# Side-chain swaps in a minibinder against Proteinase IV

The target is Proteinase IV from Saccharibacter, possibly a single domain of it.

Target sequence: MKICFALIALLLPLLSYAQERSDLTVRPQALFTLTLPAQFSTGASWMVKTLPQTAVLVGMERQPGRDCHGAVGCPEQEVLYLKAVKRGTGKLMLVYGRPFEALPKEVTVKTITVR

Starting binder sequence: ESKILKKIKKFYEKLFEALEKGPLSEEEAREFLKEKMKLMDELLEDPEVDKEELKKILEEAEKKIEPLMLSGNFGFVGAFTGISVDNLIEVLNQ

This is the structural model for those sequences.
């Protein structure tokens, strides 16, 4: 029992260090982007589920892959353009799927800090 | 109607006309994004903007643009969903 408690106690600090860190840190008034992998030929796209209160969404852009090395069928990307407005930390939540089908259950979460 | 709201209406009229011709080129998308960034900056600095009228303008624009954007090629994808509009109005109320 004491060995099991010691292992649990060691894991608790590691879980605290594994606390979600910011995926992006930006200054107020900054324009910033988030680039997400996509394959638009499947009919799928990124869809915003939640926006942080610290920023506004300006636009989204579908782009061809830029590091293709001449390959056919190069992966594509979707770029979100955001403007930071208010200091704080918030979450951007997205789903990737086809708009005419049931929404995917998997949610992509990006933590955004404006300081 | 304020000056910024007239600019926003005109922006979406131009965007709608461009999208009717087909998906935006990369350069066209960037030019629209640059213009939208300027309008967003002006909007965020205007304490007297009519937020109810702004919301109506953005929601109407979204309805017109969304079907054209869903045909989905490279280029600009509409940013104003109901969630995005609500978020903007919330930020402006700060």
């Amino acid at each position: 029992m004491k060995i099991c408690f010691a292992l649990i106690a060691l894991l608790l600090p590691l879980l605290s260090y594994a606390q979600e860190r910011s995926d992006l840190t930006v200054r107020p008034q900054a324009l910033f982007t988030l680039t997400l992998p996509a394959q638009f030929s499947t009919g799928a796209s990124w869809m915003v589920k939640t926006l942080p209160q610290t920023a506004v969404l300006v636009g989204m852009e579908r782009q061809p892959g830029r590091d293709c090395h001449g390959a056919v069928g190069c992966p594509e990307q979707e770029v979100l353009y955001l403007k930071a407005v208010k200091r704080g930390t918030g979450k951007l939540m997205l789903v990737y799927g086809r708009p005419f089908e049931a929404l995917p259950k998997e949610v992509t979460v990006k933590t955004i800090t404006v300081r | 109607e304020s000056k910024i709201l007239k600019k926003i209406k005109k922006f979406y009229e131009k965007l709608f006309e461009a999208l009717e011709k087909g998906p935006l080129s990369e350069e066209e998308a960037r030019e629209f994004l640059k213009e939208k960034m300027k309008l967003m900056d002006e909007l965020l600095e205007d304490p007297e903007v009519d937020k109810e009228e702004l919301k109506k303008i953005l929601e109407e624009a979204e309805k017109k643009i969304e079907p054209l954007m869903l045909s989905g090629n490279f280029g600009f994808v509409g940013a104003f969903t109901g969630i995005s509009v609500d978020n903007l109005i919330e930020v402006l109320n700060q």

All structures and outcomes here reflect how a predictive model sees the interface, and none is an experimental measurement.

## Step 1. V91F

Each swap alters the template, the best binder so far, which is initially the starting design. V91F enlarges a valine in binder helix 5 that rests against target V56 and V85. The variant scores far below the template. It cannot be placed reliably on the target, perhaps because the ring needs more room than these valines leave.

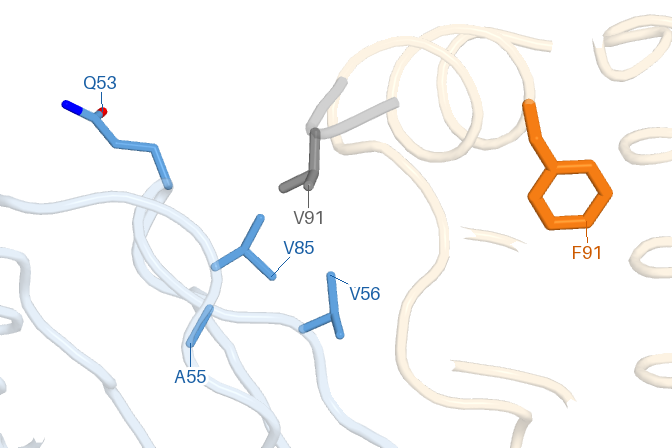
V91F, overlaid on the template's pose near target Q53, A55, V56 and V85, with the old side chain gray, the new one orange and the target blue. Throughout, dashed lines are the polar contacts of just the one model drawn; a bond that most other predictions lack is treated as absent in the text.

## Step 2. A79I and L88A

Binder A79, in helix 4, lies against target L57 and G59, while L88, in helix 5, only grazes target V56. With A79I and L88A together, the modelled interface deteriorates sharply. No dependable pose emerges. Isoleucine may fit badly against the target strand, or losing leucine may loosen the binder's fold, but the effects cannot be separated.

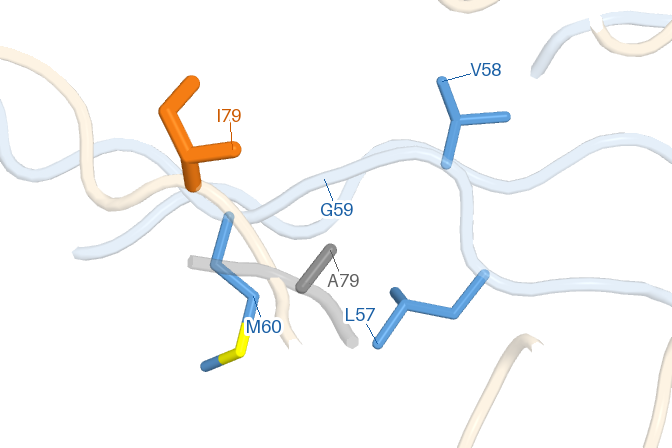
A79I, overlaid on the template's pose beside target L57 through M60.

## Step 3. A79W

A79W alone puts a large aromatic ring where alanine meets target L57 and G59. The swap is predicted to be harmless but no real gain, so the template stays. W79 contacts target V58 instead, and binder L70 settles against target F100. Bulk is therefore tolerable here, possibly because a flat, largely nonpolar ring can find another resting place along the strand.

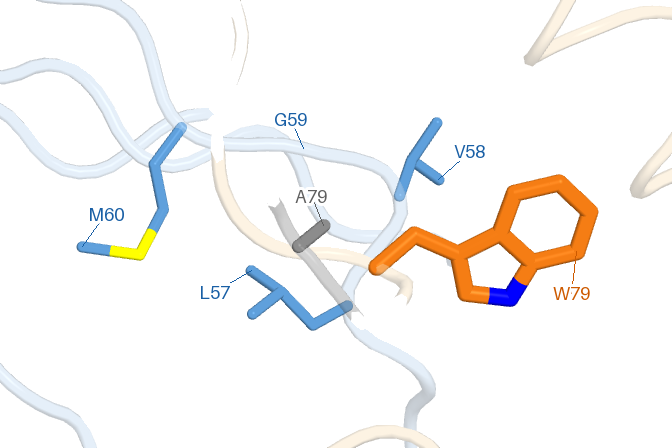
A79W beside target L57, V58, G59 and M60.

## Step 4. A29R and V77L

A29R changes a helix 2 alanine that brushes target E61, and V77L changes a helix 4 valine that brushes target M60 and E61. The pair scores above the template and is carried forward. Both new contacts remain faint, R29 with target R62 and L77 with target S45 and R62. Leucine's greater preference for helices might help, but this step cannot credit either swap alone.

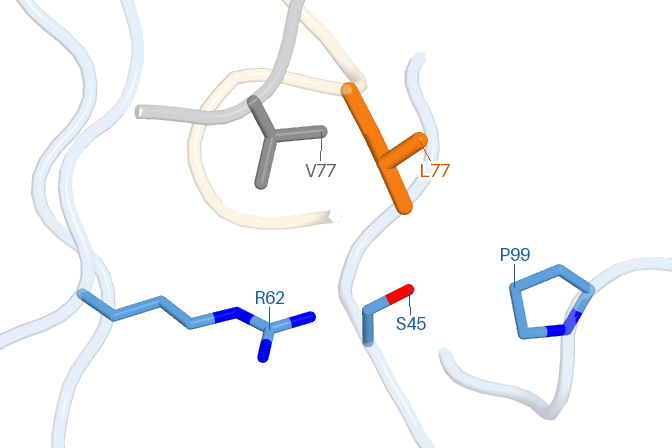
V77L near target S45, R62 and P99, with the old binder overlaid on the new pose.

## Step 5. V91L

V91L lengthens the binder valine facing target V56 and V85 by one carbon. This is predicted to be very harmful, and the swap is dropped. As with phenylalanine, the binder's placement becomes uncertain. Both replacements are hydrophobic, which suggests that the site depends on valine's compact shape.

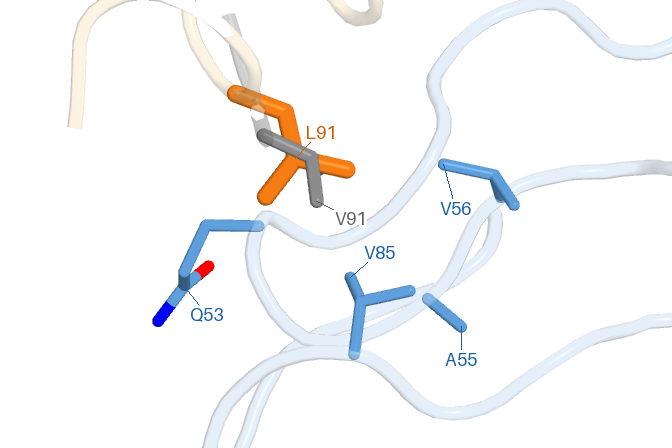
L91 in the V91L variant, beside target Q53, A55, V56 and V85.

## Step 6. L70K

Binder L70, in helix 3, makes only glancing contact with target F100. With L70K the modelled interface improves, and this variant becomes the template. K70 lies against F100, while F74, in the neighboring binder loop, gains contacts with target S45, M47 and P99. Lysine can lay its carbon chain along an aromatic ring while keeping its charge in water, which may help seat the loop.

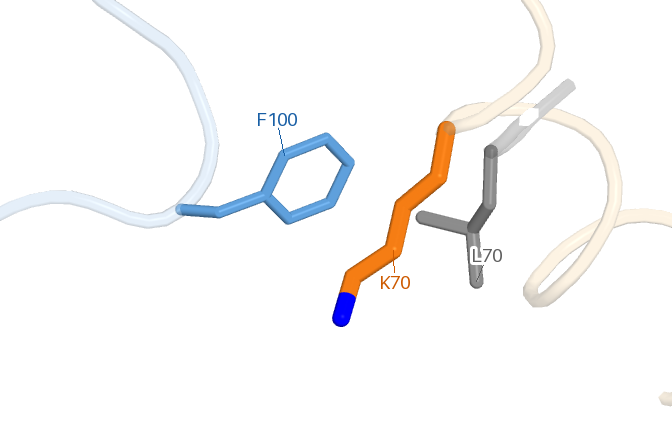
L70K beside target F100.

## Step 7. F74Y

F74Y adds a hydroxyl to the binder ring now nestled among target S45, M47, P99 and F100. The design scores far below the template. Y74 keeps no consistent hold on the target. Farther away, binder N87 and Q94 lose hydrogen bonds to the backbone of target A55 and Q53, respectively, and binder V91 leaves Q53. The largely nonpolar patch may offer the hydroxyl neither space nor a partner.

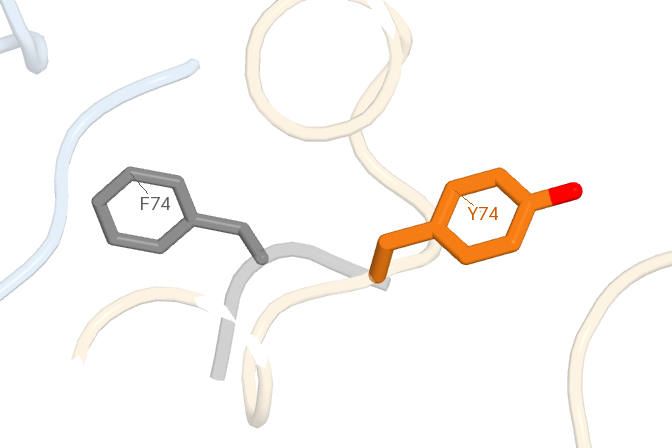
F74Y, with the old binder overlaid on the new pose and no target residue near enough to show.

## Step 8. L44Q and A79N

L44Q replaces a helix 2 leucine touching target K83 and V85, and A79N replaces the alanine over target L57 and G59. Together they are predicted to be severely harmful. The model finds no convincing arrangement of the complex. Each swap puts a polar amide into a nonpolar contact, where shedding water is probably costly, although either could be responsible.

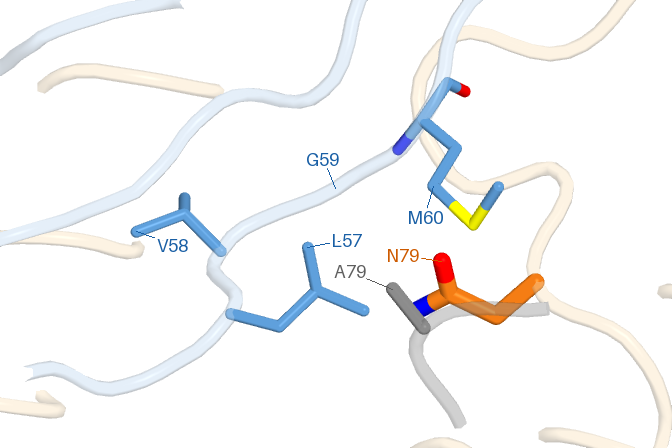
A79N beside target L57 through M60.

## Step 9. K36A

K36A shortens a helix 2 lysine that leans on target V58 and hydrogen bonds to its backbone. The modelled interface deteriorates, so lysine stays. A36 scarcely reaches V58. Binder M40 now contacts V58, binder R29 pairs with target E61 and binder F74 meets target R62, but F74 loses target M47 and P99, and binder L44 loses target K83. The lysine's hydrogen bond probably helps align the helix with the strand.

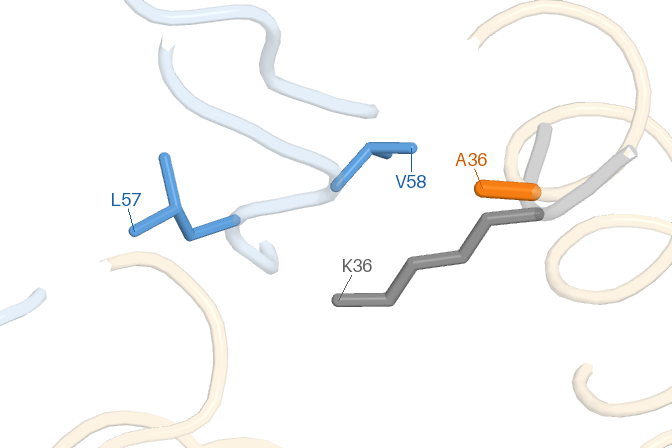
K36A beside target L57 and V58.

## Step 10. M37F and N87Y

Binder M37 sits against target L31, V58 and Y81. Binder N87 touches target L51 and hydrogen bonds to the backbone of P52 and A55. Combining M37F and N87Y gives a design that scores far below the template. Its position on the target is unresolved. A rigid ring may fit less well than flexible methionine, and tyrosine is unlikely to reproduce asparagine's bonds, but neither swap is tested alone.

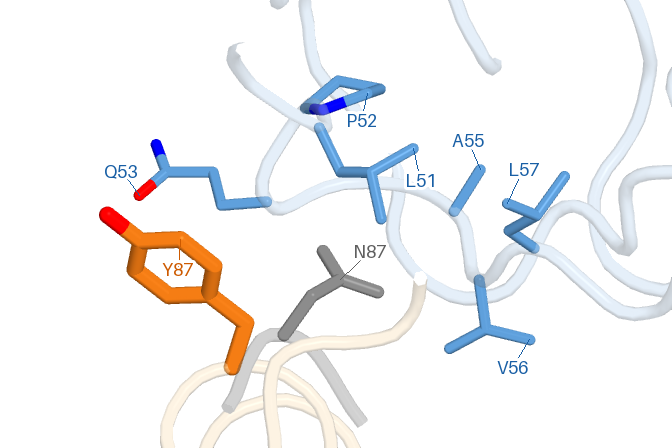
N87Y, overlaid on the template's pose near target L51, P52, Q53 and A55.

## Step 11. L68F

L68F changes a leucine in binder helix 3 that has no persistent contact with the target. The swap is predicted to be helpful and joins the template. F68 makes no lasting contact either, so the interface does not explain the gain. Better packing within the binder is one possibility.

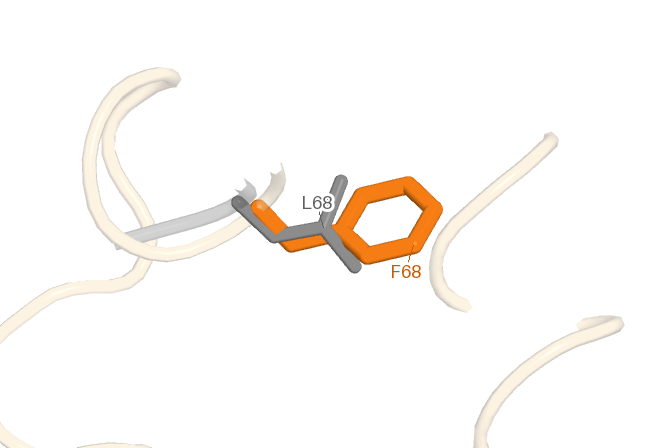
L68F, with no target residue near enough to show.

## Step 12. A79Q

A79Q places glutamine where the binder's alanine meets target L57 and G59. The modelled interface deteriorates greatly. Q79 retains those neighbors, but binder R30 loses its salt bridge to target E61, and binder L33 and F74 lose target V58 and M47, respectively. Since the larger tryptophan is tolerated in step 3, polarity or shape is a likelier cause than size alone.

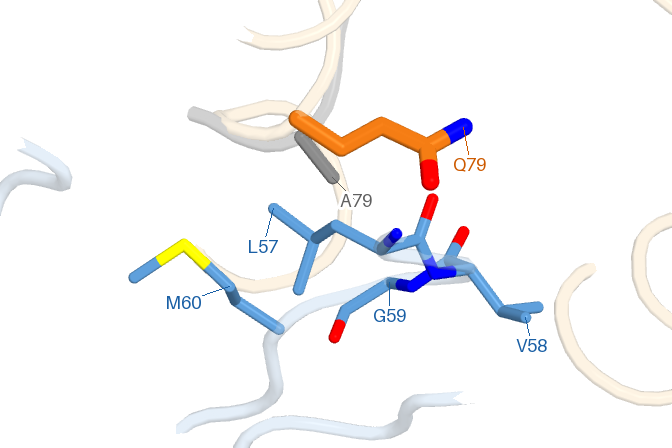
A79Q next to target L57, V58, G59 and M60.

## Step 13. L77V

Binder L77 has no regular target partner in the current template, and L77V restores the starting valine. The variant scores below the template, so leucine remains. V77 grazes target M60, binder R29 replaces R30 as the partner of target E61, and binder L33 and M37 lose target V58. This isolates a benefit of leucine, plausibly through support of helix 4, while leaving the contribution of A29R unknown.

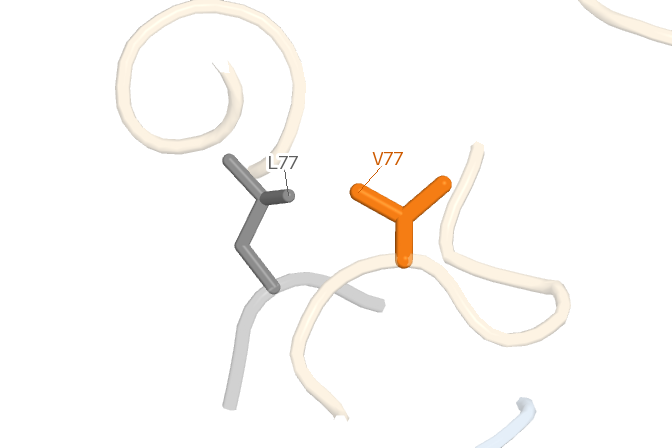
L77V, with no target residue within drawing distance.

## Step 14. F76W

F76W enlarges a ring in binder helix 4 that lightly touches target M60. The swap is predicted to be harmful and is not kept. W76 touches M60 just as lightly, so the contacts give no explanation for the decline.

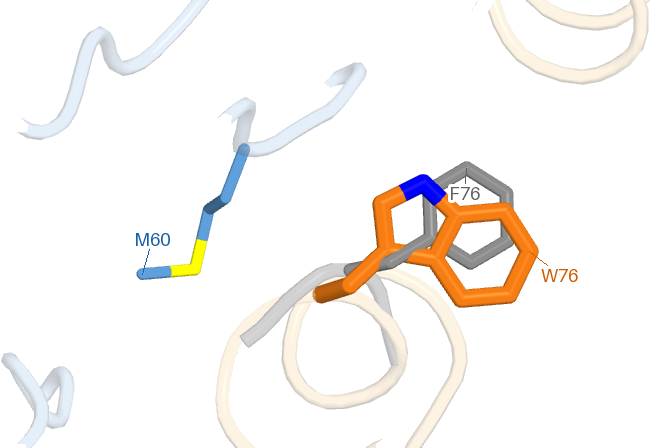
F76W beside target M60.

## Step 15. I83R

Binder I83, in helix 5, fits against target V48, K49 and L51. With I83R, the design falls far below the template's score. R83 still touches K49 and hydrogen bonds to its backbone, and binder Q94 gains a hydrogen bond to target K86. However, R83 leaves V48 and L51, while binder L33, F74 and V91 lose target V58, S45 and Q53, respectively. The new bonds apparently cannot replace isoleucine's hydrophobic fit.

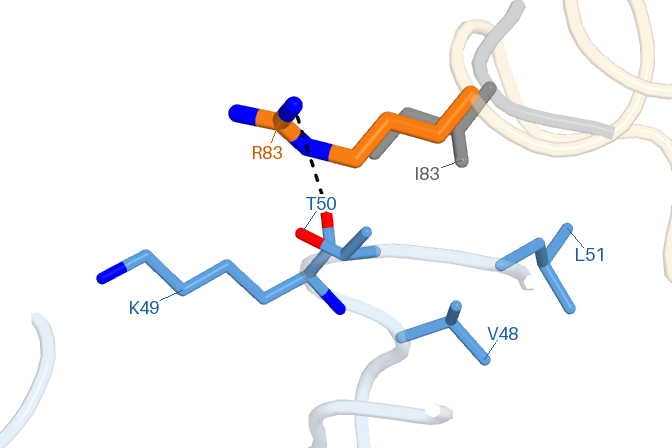
I83R beside target V48, K49, T50 and L51.

## Step 16. F74I

F74I substitutes a branched aliphatic side chain for the binder ring resting on target S45, M47 and P99. The modelled interface deteriorates severely. I74 has no stable target contact, binder L33 and V91 lose target V58 and Q53, and binder R29 takes over target E61 from R30. Isoleucine is hydrophobic, but probably lacks the reach and flat face this patch needs.

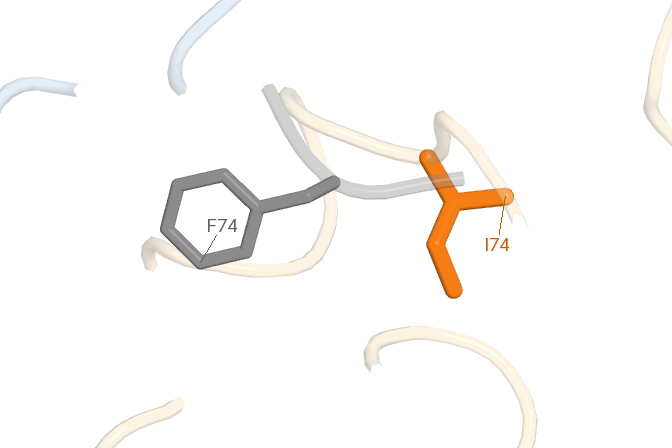
F74I, with the old binder overlaid on the new pose and no target residue close enough to draw.

## Step 17. F76M

F76M puts a flexible chain in place of the binder ring that skims target M60. The variant scores far below the template. M76 forms a backbone-to-backbone hydrogen bond with M60, and binder Q94 bonds to target K86. Yet binder R30 loses target E61, and binder L33 and M37 lose target V58. Considered with F76W, this suggests that phenylalanine's particular shape helps organize the binder.

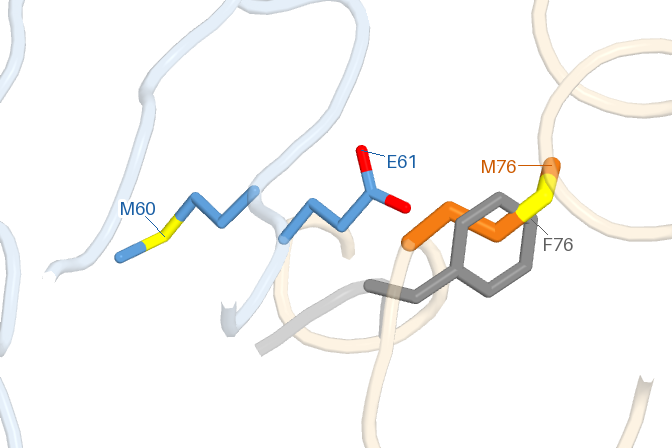
F76M near target M60 and E61, with the old binder overlaid on the new pose.

## Step 18. I83G

I83G removes the binder side chain that meets target V48, K49 and L51. This is predicted to be strongly harmful. G83 retains only a faint contact with L51, and binder L33, F74 and V91 lose target V58, M47 and Q53, respectively. Like arginine, glycine leaves the hydrophobic patch poorly covered, which probably explains the loss, and it may also destabilize helix 5.

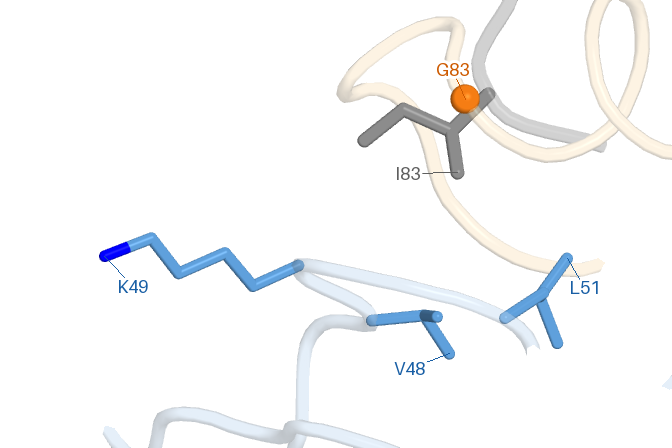
I83G beside target V48, K49 and L51.

## Step 19. F74L

F74L exchanges the binder ring on target S45, M47 and P99 for leucine. The modelled interface deteriorates by a wide margin, and the template stays. L74 reaches S45 and P99 but misses M47, while binder L33 loses target V58. Together with tyrosine and isoleucine, leucine points to a site suited to a flat, wholly nonpolar ring.

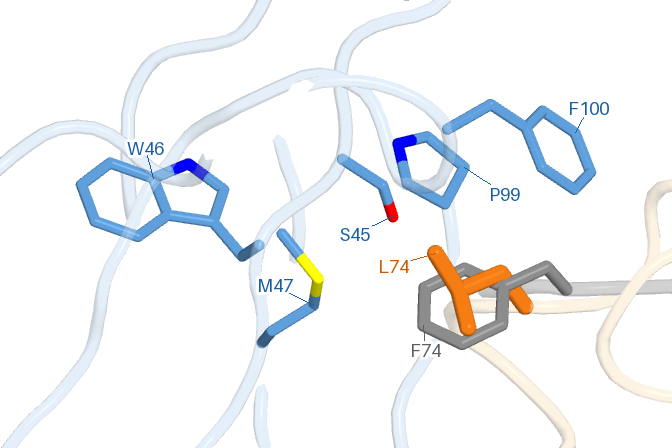
F74L among target S45, W46, M47, P99 and F100.

## The resulting design and the target's preferences

The best design is the template from step 11, carrying A29R, L68F, L70K and V77L. It scores far above the starting binder, and its interface is predicted with confidence.

Final binder sequence: ESKILKKIKKFYEKLFEALEKGPLSEEERREFLKEKMKLMDELLEDPEVDKEELKKILEEAEKKIEPFMKSGNFGFLGAFTGISVDNLIEVLNQ

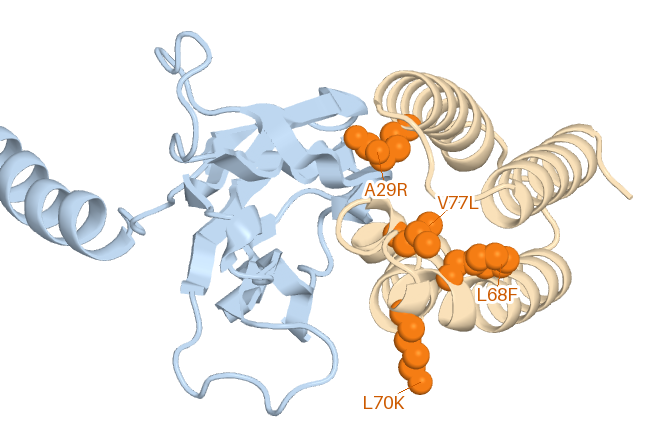
The final complex, with the target pale blue, the binder pale orange and side chains that differ from the start as orange spheres.

The predictions favor closely fitted nonpolar side chains against the target's strands and adjoining loops. These include binder F74 on target S45, M47 and P99, binder I83 on target V48, K49 and L51, and binder V91 on target Q53, V56 and V85. Over target L57 and G59, binder position 79 suits alanine and tolerates tryptophan. Binder L33, M37, M40, L44 and L88 extend the modelled hydrophobic face across target L31, V56, V58, Y81 and V85, though none is tested alone.

Lysine is favored at binder position 36, bonding to the backbone of target V58, and at 70, against target F100. The model also places binder N87 and Q94 in hydrogen bonds with the target backbone, and binder R30 and D41 in salt bridges with target E61 and K83. Binder F68, F76 and L77 are preferred despite little direct contact.

The predictions argue against enlarging binder V91, making position 79 glutamine, shortening K36, or replacing F74, F76 or I83, even where a replacement brings a new hydrogen bond.